Stepwise editing of a nanobody against a Listeria transposase

Target, a Listeria transposase (possibly a single domain of it): MDIVTNKIVVEKYNFETILEENGQIENKIELEVHEVEPIGGNEELMAKGKFFKITIPFVLALEKFRVDGRISRIVQVKDYFGQFSELAIPDVEGLSNPLIDYIKRLTYDVTEIAFDEPGISLDFNANHKS

Starting nanobody (VHH): EVQLLESGGGLVQAGDSLRLSCAASGRTIVLLEVGWFRQAPGKEREFVAAIRLILGQTYYADSVKGRFTISRDNAKNTVYLQMNSLKPEDTAIYYCAANSYIFLNPDFPPEQFQYWGQGTQVTVSS

Co-folded model of the target and the binder:
């Protein structure tokens, strides 16, 4: 499936140091999708496939810090005019994984600076061993 | 709306294998997390396995780890539970459950799942 993507936009990234023990933790990643039109409503571009805005809101509260934010991108799926929910799982994964990667990269860099030590690598795979 | 349909249950002998399938149908919602639960007579519904579809992570209850494998069919939007080395203790109704969100809670309480199938019976005779 041919996909044309625009830049990934970090709409919000908020980092807070946790100075006291957390009482309430919500560690959540979502996928929001909206069908959108290119700027100016260009009919020639719209005829080549649907445009979607894909957004990942996230909240991650860990031992020493909390991060939350929203990361998004606009994609065009060439010659596709159906619903986003009808795309095959690998296509959805390919569209969303780069945004998740930005969460990991930002968190590594920010924690490296904030704590003056090697950054913290978010490892969502750690839940596989439980 | 979203509908989950389990299949593949049946009666088998201890040591046998079965593969359960969970087929999701729905028009507008992207499912991000799919799990299997089971309920034996007289017991509470318990977590068996889960897969996070866009992260690819899999999770297993200790009682099935090493024997059961959860997987997905990329082309059919179907999730499978391969159950090997079945024991009489695995006898239960198996339920497919799903979310349109990913919760990073390692417990997988049934209360956090939005959608449920009707269940399929698995019976393991000794």
């Amino acid at each position: 499936m041919d996909i044309v993507t625009n830049k990934i936009v970090v709409e919000k990234y908020n980092f807070e140091t946790i100075l006291e023990e957390n009482g309430q933790i919500e560690n959540k990643i979502e996928l929001e999708v909206h069908e959108v039109e290119p700027i100016g409503g260009n009919e020639e571009l719209m005829a080549k496939g649907k445009f979607f805005k894909i957004t990942i809101p996230f909240v991650l509260a860990l031992e020493k810090f909390r991060v939350d934010g929203r990361i998004s991108r606009i994609v065009q799926v060439k010659d596709y005019f159906g619903q986003f929910s009808e795309l095959a799982i690998p296509d959805v994964e390919g569209l969303s994984n780069p945004l998740i990667d930005y969460i990991k990269r930002l968190t590594y860099d920010v924690t490296e600076i904030a704590f003056d030590e090697p950054g913290i690598s978010l490892d969502f795979n750690a839940n596989h061993k439980s | 709306e979203v509908q989950l349909l389990e299949s593949g249950g049946g009666l088998v002998q201890a040591g046998d294998s079965l593969r359960l399938s969970c087929a999701a149908s729905g028009r507008t919602i992207v499912l991000l997390e799919v799990g299997w639960f089971r309920q034996a007579p007289g017991k509470e519904r318990e977590f068996v396995a889960a897969i996070r579809l866009i992260l690819g992570q899999t999770y297993y209850a200790d009682s099935v780890k090493g024997r059961f494998t959860i997987s997905r069919d990329n082309a059919k939007n179907t999730v499978y539970l391969q159950m090997n080395s079945l024991k009489p203790e695995d006898t239960a109704i198996y339920y497919c459950a799903a979310n349109s969100y990913i919760f990073l809670n390692p417990d997988f309480p049934p209360e956090q799942f939005q959608y449920w199938g009707q269940g399929t019976q698995v019976t393991v005779s000794s």

The site combines a target loop (Glu26 to Leu31), a largely helical stretch (Gln83 to Ile100), strand residue Leu60 and another loop (Asp123 to Asn127). Initially, binder CDR1 rests against target Leu31, Phe84 and Ser85, while CDR2 reaches Ile89 and the loop around Phe124. CDR3 forms backbone hydrogen bonds with target Asn27 and Ile29, and binder framework residue Arg72 makes a salt bridge with target Glu93. Residues are numbered sequentially along each chain, not by an antibody scheme.

All structures and effects on binding come from structure prediction and are presumably reasonable estimates, but none has been measured. Each round edits the parent, meaning the best design so far.

Round 1. Leu53→His in CDR2 accompanies Phe103→Leu and Asn105→Thr in CDR3. Binder Leu53 lies against target Ile89 and Phe103 against target Lys28, while Asn105 has no stable partner. The modelled interface deteriorates, and the parent is retained. The variant cannot be placed reliably on the target, so the loss cannot be traced to a particular contact or edit.

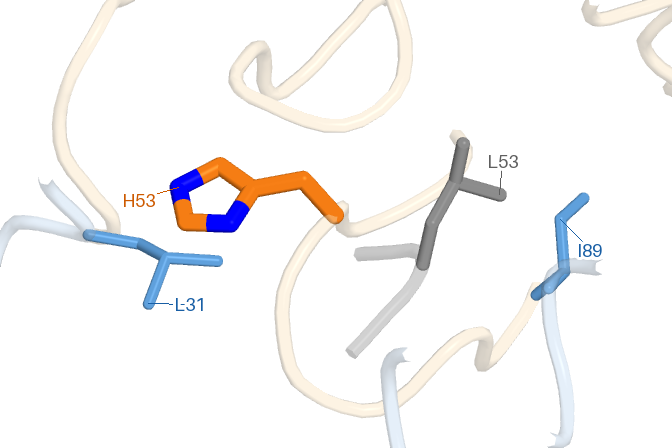
Binder Leu53→His near target Leu31 and Ile89, with the old side chain gray, the new one orange and target residues blue. Each close-up shows one of several predicted models, with close polar atoms joined by dashes; the description keeps to bonds found in a majority of the models.

Round 2. Phe103→Leu and Asn105→Thr are now combined with Pro106→Thr. Of the original residues, only Phe103 consistently touches the target, at Lys28. This is a better predicted binder and becomes the parent. Leu103 contacts both Glu26 and Lys28 of the target, whereas neither threonine finds a lasting partner. Leucine may fit the aliphatic stems of these charged residues well, although the threonines could also contribute by reshaping CDR3.

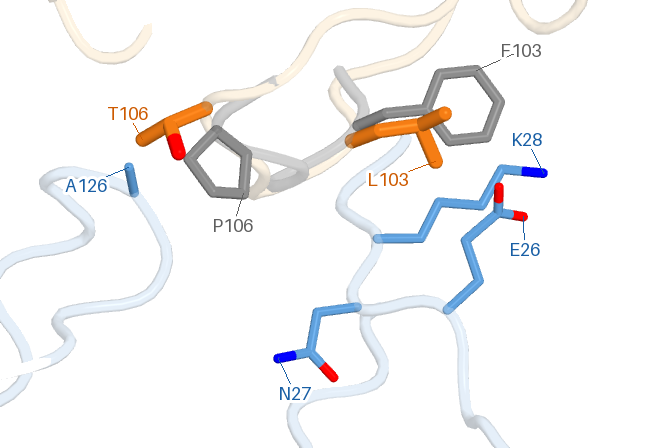
Binder Phe103→Leu and Pro106→Thr with target Glu26, Asn27, Lys28 and Ala126.

Round 3. Tyr59→Arg in CDR2 is paired with Ile102→Ser in CDR3. In the parent, Tyr59 hydrogen-bonds to the backbone of target Ala126, and Ile102 pairs backbone to backbone with target Ile29. The edits are predicted to impair binding severely and are discarded. No dependable binding geometry emerges. Serine may support the extended backbone less well than β-branched isoleucine, but the loss of the tyrosine could matter too.

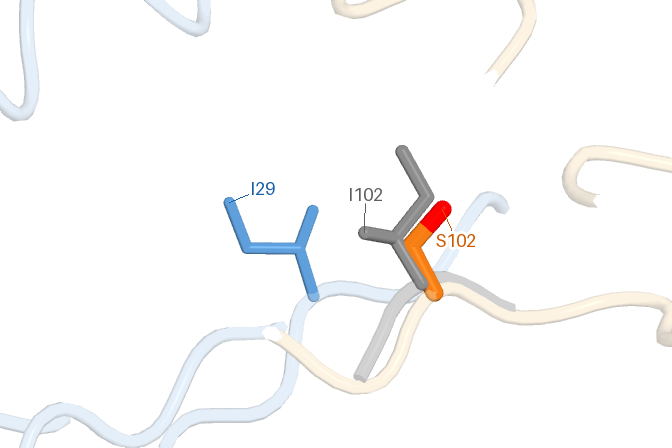
Binder Ile102→Ser beside target Ile29.

Round 4. The edits are Arg27→His in CDR1 and Ile54→Gln in CDR2. Binder Arg27 hydrogen-bonds with target Ser85, and Ile54 sits against helical target residues Glu93 and Ser96. The result is a much poorer predicted binder, and neither edit is kept. Its position on the target is uncertain. A polar amide may be unsuitable where a hydrophobic side chain covered the helix, though His27 may share responsibility.

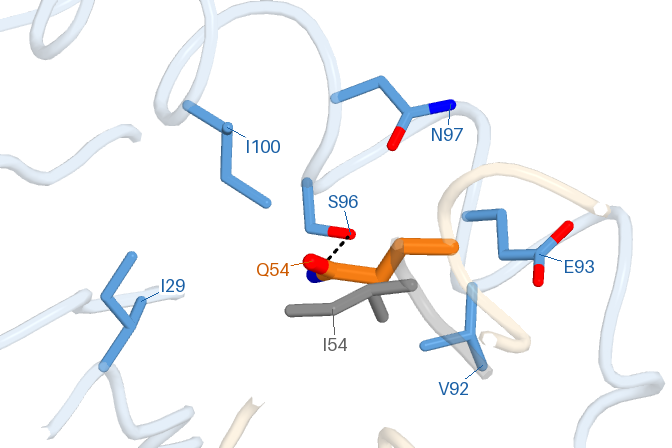
Binder Ile54→Gln among target Val92, Glu93, Ser96, Asn97 and Ile100.

Round 5. Ile102→Phe alone alters the binder residue whose backbone bonds to target Ile29. The modelled interface deteriorates sharply, so the parent stands. The model finds no convincing arrangement of the complex. Since phenylalanine is also hydrophobic and has the same backbone groups, side-chain shape probably matters here: compact, branched isoleucine may hold CDR3 in position for pairing.

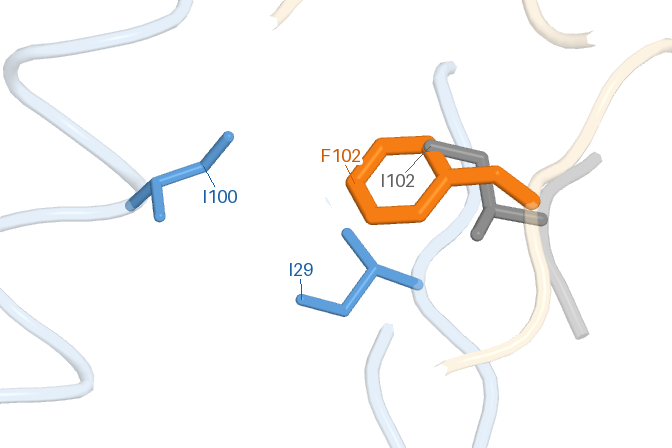
Binder Ile102→Phe near target Ile29 and Ile100.

Round 6. Leu55→Pro in CDR2 is made together with Leu104→Phe in CDR3. Binder Leu55 contacts target Ile100 and Phe124. Leu104 bonds to the backbone of target Asn27 and nestles among Asn27, Ile29, Leu60 and Phe124. Predicted binding is greatly impaired, and both leucines stay. With no trustworthy placement to inspect, the cause is unresolved: proline could distort CDR2, or phenylalanine could crowd the hydrophobic cluster.

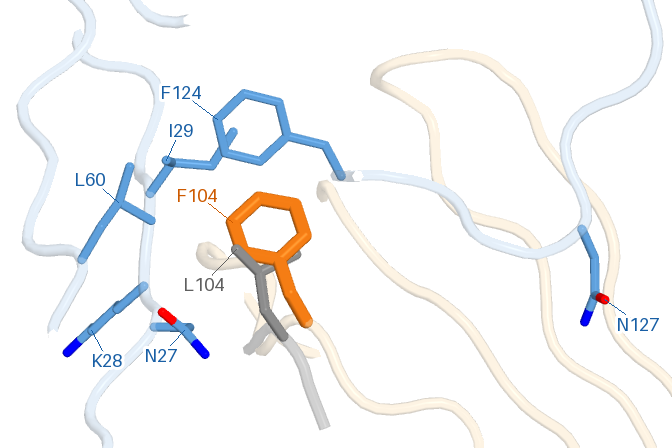
Binder Leu104→Phe with target Asn27, Ile29, Leu60 and Phe124.

Round 7. The binder receives Ile29→Val in CDR1 and Ile54→Leu in CDR2. Its Ile29 only grazes target Ser85, while Ile54 rests on target Glu93 and Ser96. The modelled interface improves, and both edits pass into the new parent. Val29 and Leu54 have the same partners as their predecessors, so the contacts do not explain the gain. Unlike the glutamine of round 4, leucine keeps position 54 hydrophobic.

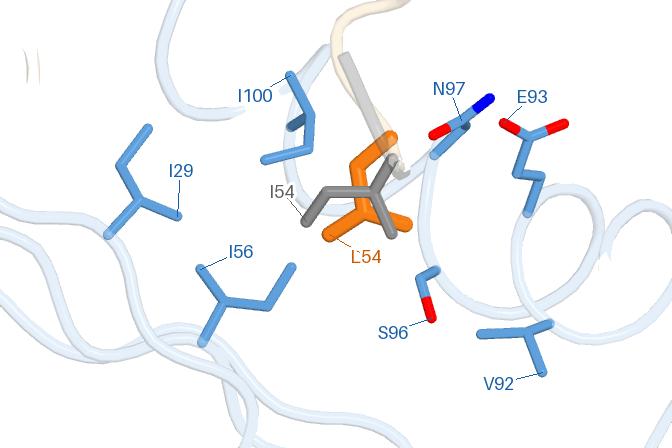
Binder Ile54→Leu among target Val92, Glu93, Ser96, Asn97 and Ile100.

Round 8. Thr58→Ile changes a CDR2 residue with no persistent target contact, and Tyr101→Phe removes the hydroxyl from a CDR3 ring lying against target Lys28. Together they are predicted to improve binding, and both are carried forward. Phe101 still meets Lys28, and Ile58 remains unengaged. Elsewhere, binder Asn74 gains contact with target Ile89, while binder Gln57 loses a hydrogen bond to the backbone of target Asp123. The hydroxyl appears dispensable, but neither edit can be credited separately.

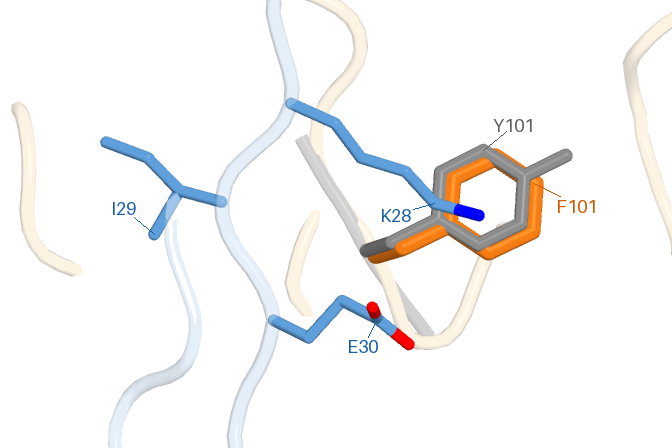
Binder Tyr101→Phe beside target Lys28, Ile29 and Glu30.

Round 9. Arg27→Ser shortens a binder residue that hydrogen-bonds to target Ser85 through both its backbone and its side chain. The modelled interface is about as good as before, and the parent keeps arginine. Ser27 preserves the bond from its own backbone but lacks the side-chain bond, and binder Asn74 loses touch with target Ile89. The arginine side chain thus seems to add little, which points tentatively to Gln54 as the difficulty in round 4.

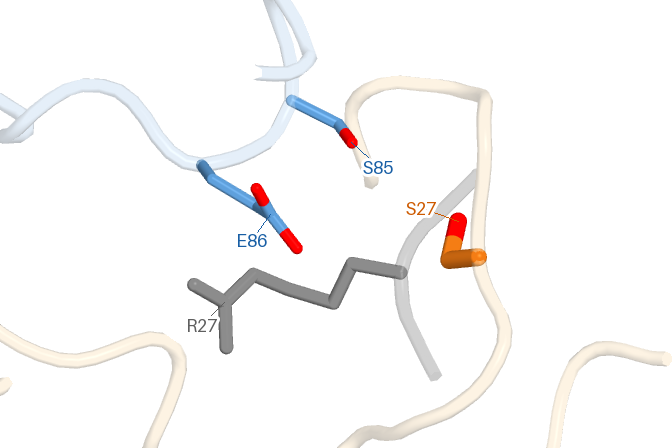
Binder Arg27→Ser next to target Ser85 and Glu86.

Round 10. Leu53→His is tested on its own, at a point where the leucine touches target Ile89 and Glu93. A better predicted binder results and replaces the parent. His53 retains only the Ile89 contact, but the backbone of binder Leu54 now hydrogen-bonds to target Glu93, and framework Asn77 bonds to the backbone of target Leu87 and Ile89. Contacts of binder Leu32 with target Glu30 and binder Asn74 with target Ile89 disappear. Histidine may let the nanobody settle differently against the helix. The same edit belonged to the poorer variant of round 1, so its effect apparently depends on the surrounding sequence.

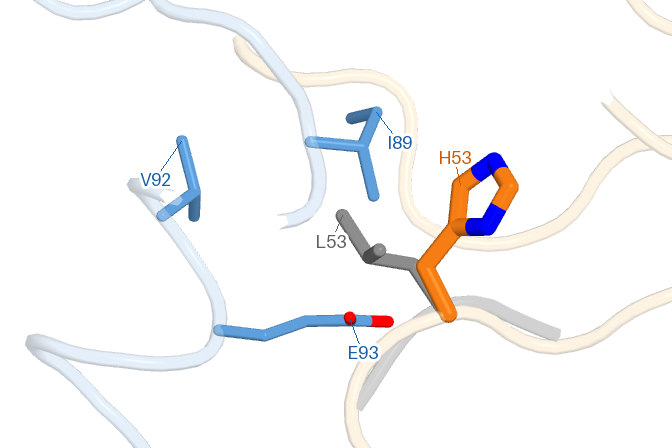
Binder Leu53→His with target Ile89, Val92 and Glu93.

Round 11. Gln112→Asp places an acid at a CDR3 position that just brushes target Glu26. Predicted binding is essentially unchanged, and the edit is not adopted. Asp112 brings its negative charge near that of Glu26. Any repulsion seems minor, perhaps because this edge of the interface is open to solvent.

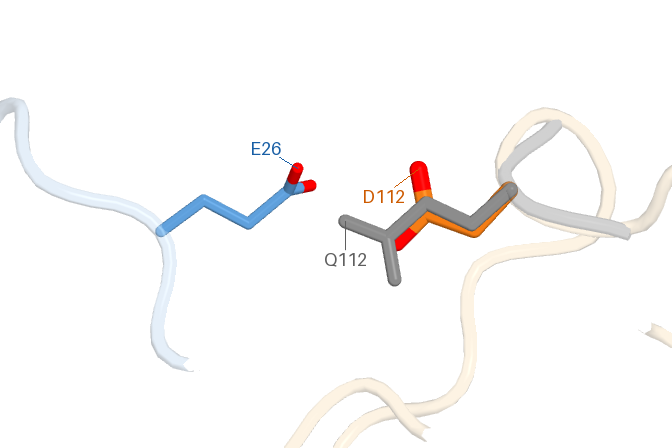
Binder Gln112→Asp near target Glu26.

Round 12. His53→Tyr and Phe101→Tyr replace the binder rings that contact target Ile89 and Lys28, respectively. The modelled interface deteriorates, leaving the parent in place. Tyr53 still meets Ile89, and Tyr101 reaches target Glu30 as well as Lys28, but binder Asn77 loses its bond to the backbone of target Leu87. The larger ring at 53 may disturb the fit gained in round 10, or the restored hydroxyl at 101 may reverse a benefit from round 8.

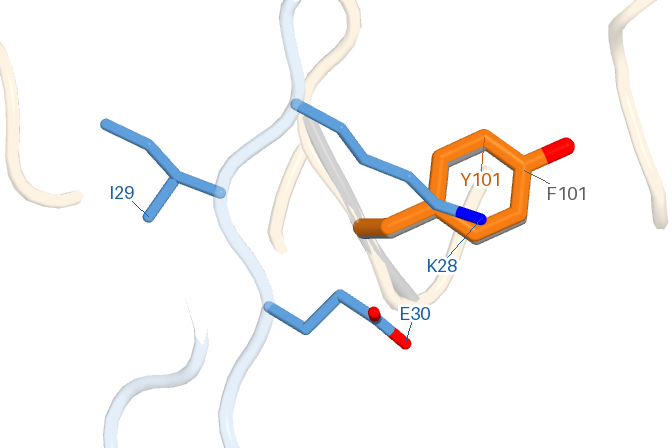
Binder Phe101→Tyr beside target Lys28, Ile29 and Glu30.

Round 13. Leu55→Phe, Ile102→Trp and Thr106→Asn are introduced together. Binder Leu55 covers target Ile100 and Phe124, Ile102 pairs with the backbone of target Ile29, and Thr106 makes marginal contact with target Asn127. This is a far poorer predicted binder and is set aside. Phe55 keeps the same partners, Trp102 preserves the pairing and also leans on Ile29, and Asn106 has no consistent contact. Binder Leu54 gains target Ser96, while binder Val30 loses target Leu31. The bulky rings may displace neighbouring loops, in keeping with round 5, though no edit is isolated.

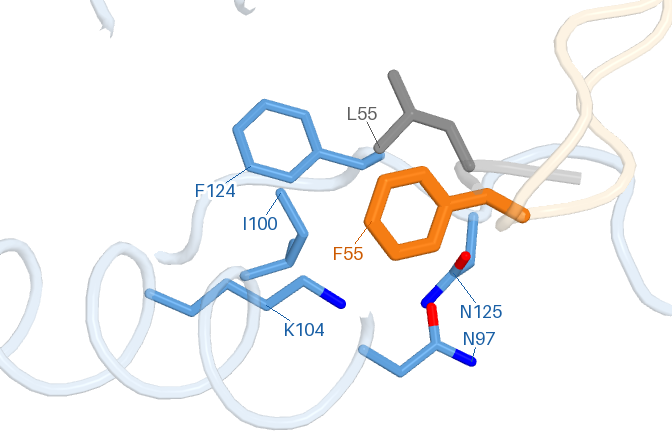
Binder Leu55→Phe with target Asn97, Ile100, Lys104, Phe124 and Asn125.

Round 14. Gln112→Asp is combined with Gln114→Glu in CDR3. Binder Gln112 lightly touches target Glu26, and Gln114 has no regular partner. The modelled interface neither improves nor deteriorates appreciably, so both glutamines remain. Asp112 again approaches the similarly charged Glu26, while Glu114 stays unengaged, suggesting that this end of CDR3 is too peripheral for added acids to matter much.

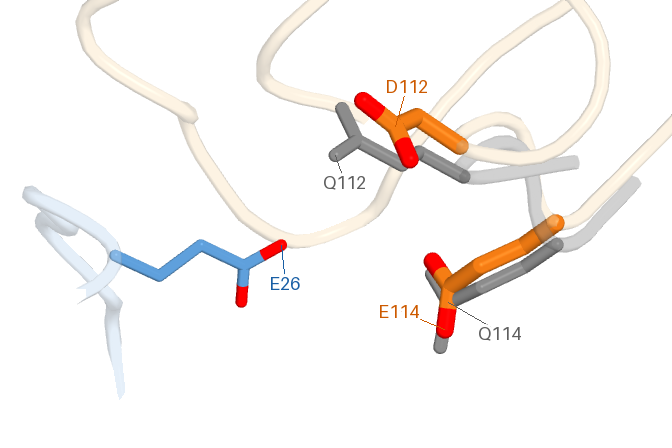
Binder Gln112→Asp and Gln114→Glu, shown with target Glu26.

Round 15. Pro109→Lys alters a CDR3 residue that makes no sustained contact with the target. The variant is a comparable predicted binder, and the parent is kept. Lys109 finds no partner either, which probably explains why its charge and flexibility have little effect.

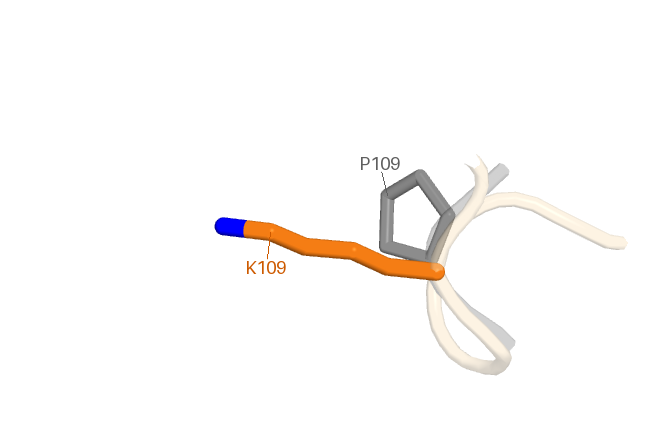
Binder Pro109→Lys, with no target residue close enough to be drawn.

The best design overall is that of round 10, carrying Ile29→Val, Leu53→His, Ile54→Leu, Thr58→Ile, Tyr101→Phe, Phe103→Leu, Asn105→Thr and Pro106→Thr. It is a far better predicted binder than the starting nanobody, and its interface is modelled with confidence.

Final sequence: EVQLLESGGGLVQAGDSLRLSCAASGRTVVLLEVGWFRQAPGKEREFVAAIRHLLGQIYYADSVKGRFTISRDNAKNTVYLQMNSLKPEDTAIYYCAANSFILLTTDFPPEQFQYWGQGTQVTVSS

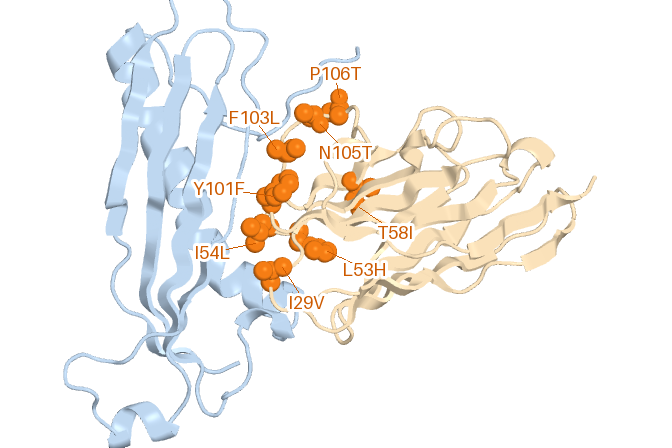
The whole final complex, with the target pale blue, the binder pale orange and side chains that differ from the start as orange spheres.

Against this target, the predictions favor a CDR3 that pairs its backbone with target Ile29 and Asn27 through binder Ile102 and Leu104. Beside these, Phe101 and Leu103 offer nonpolar surfaces to target Lys28 and Glu26. Medium-sized aliphatic side chains suit the hydrophobic patches, with binder Leu55 and Leu104 both reaching target Phe124, and Val30 and Leu32 covering target Leu31.

Along the helical stretch, the preferred design has binder His53 against target Ile89 and a hydrophobic residue at 54. Polar support comes from binder Arg72 bridging to target Glu93, and from Asn77 and Gln57 bonding to target backbone, although these positions were never varied. Binder positions 109, 112 and 114 accept the charges tried without predicted benefit, and 27 accepts serine.

The clearest change to avoid is an aromatic ring at binder position 102. Serine at 102, glutamine at 54, proline or phenylalanine at 55, phenylalanine at 104, tyrosine at 53 and arginine at 59 also look unfavorable in the predictions, with less certainty because each was tested alongside other edits.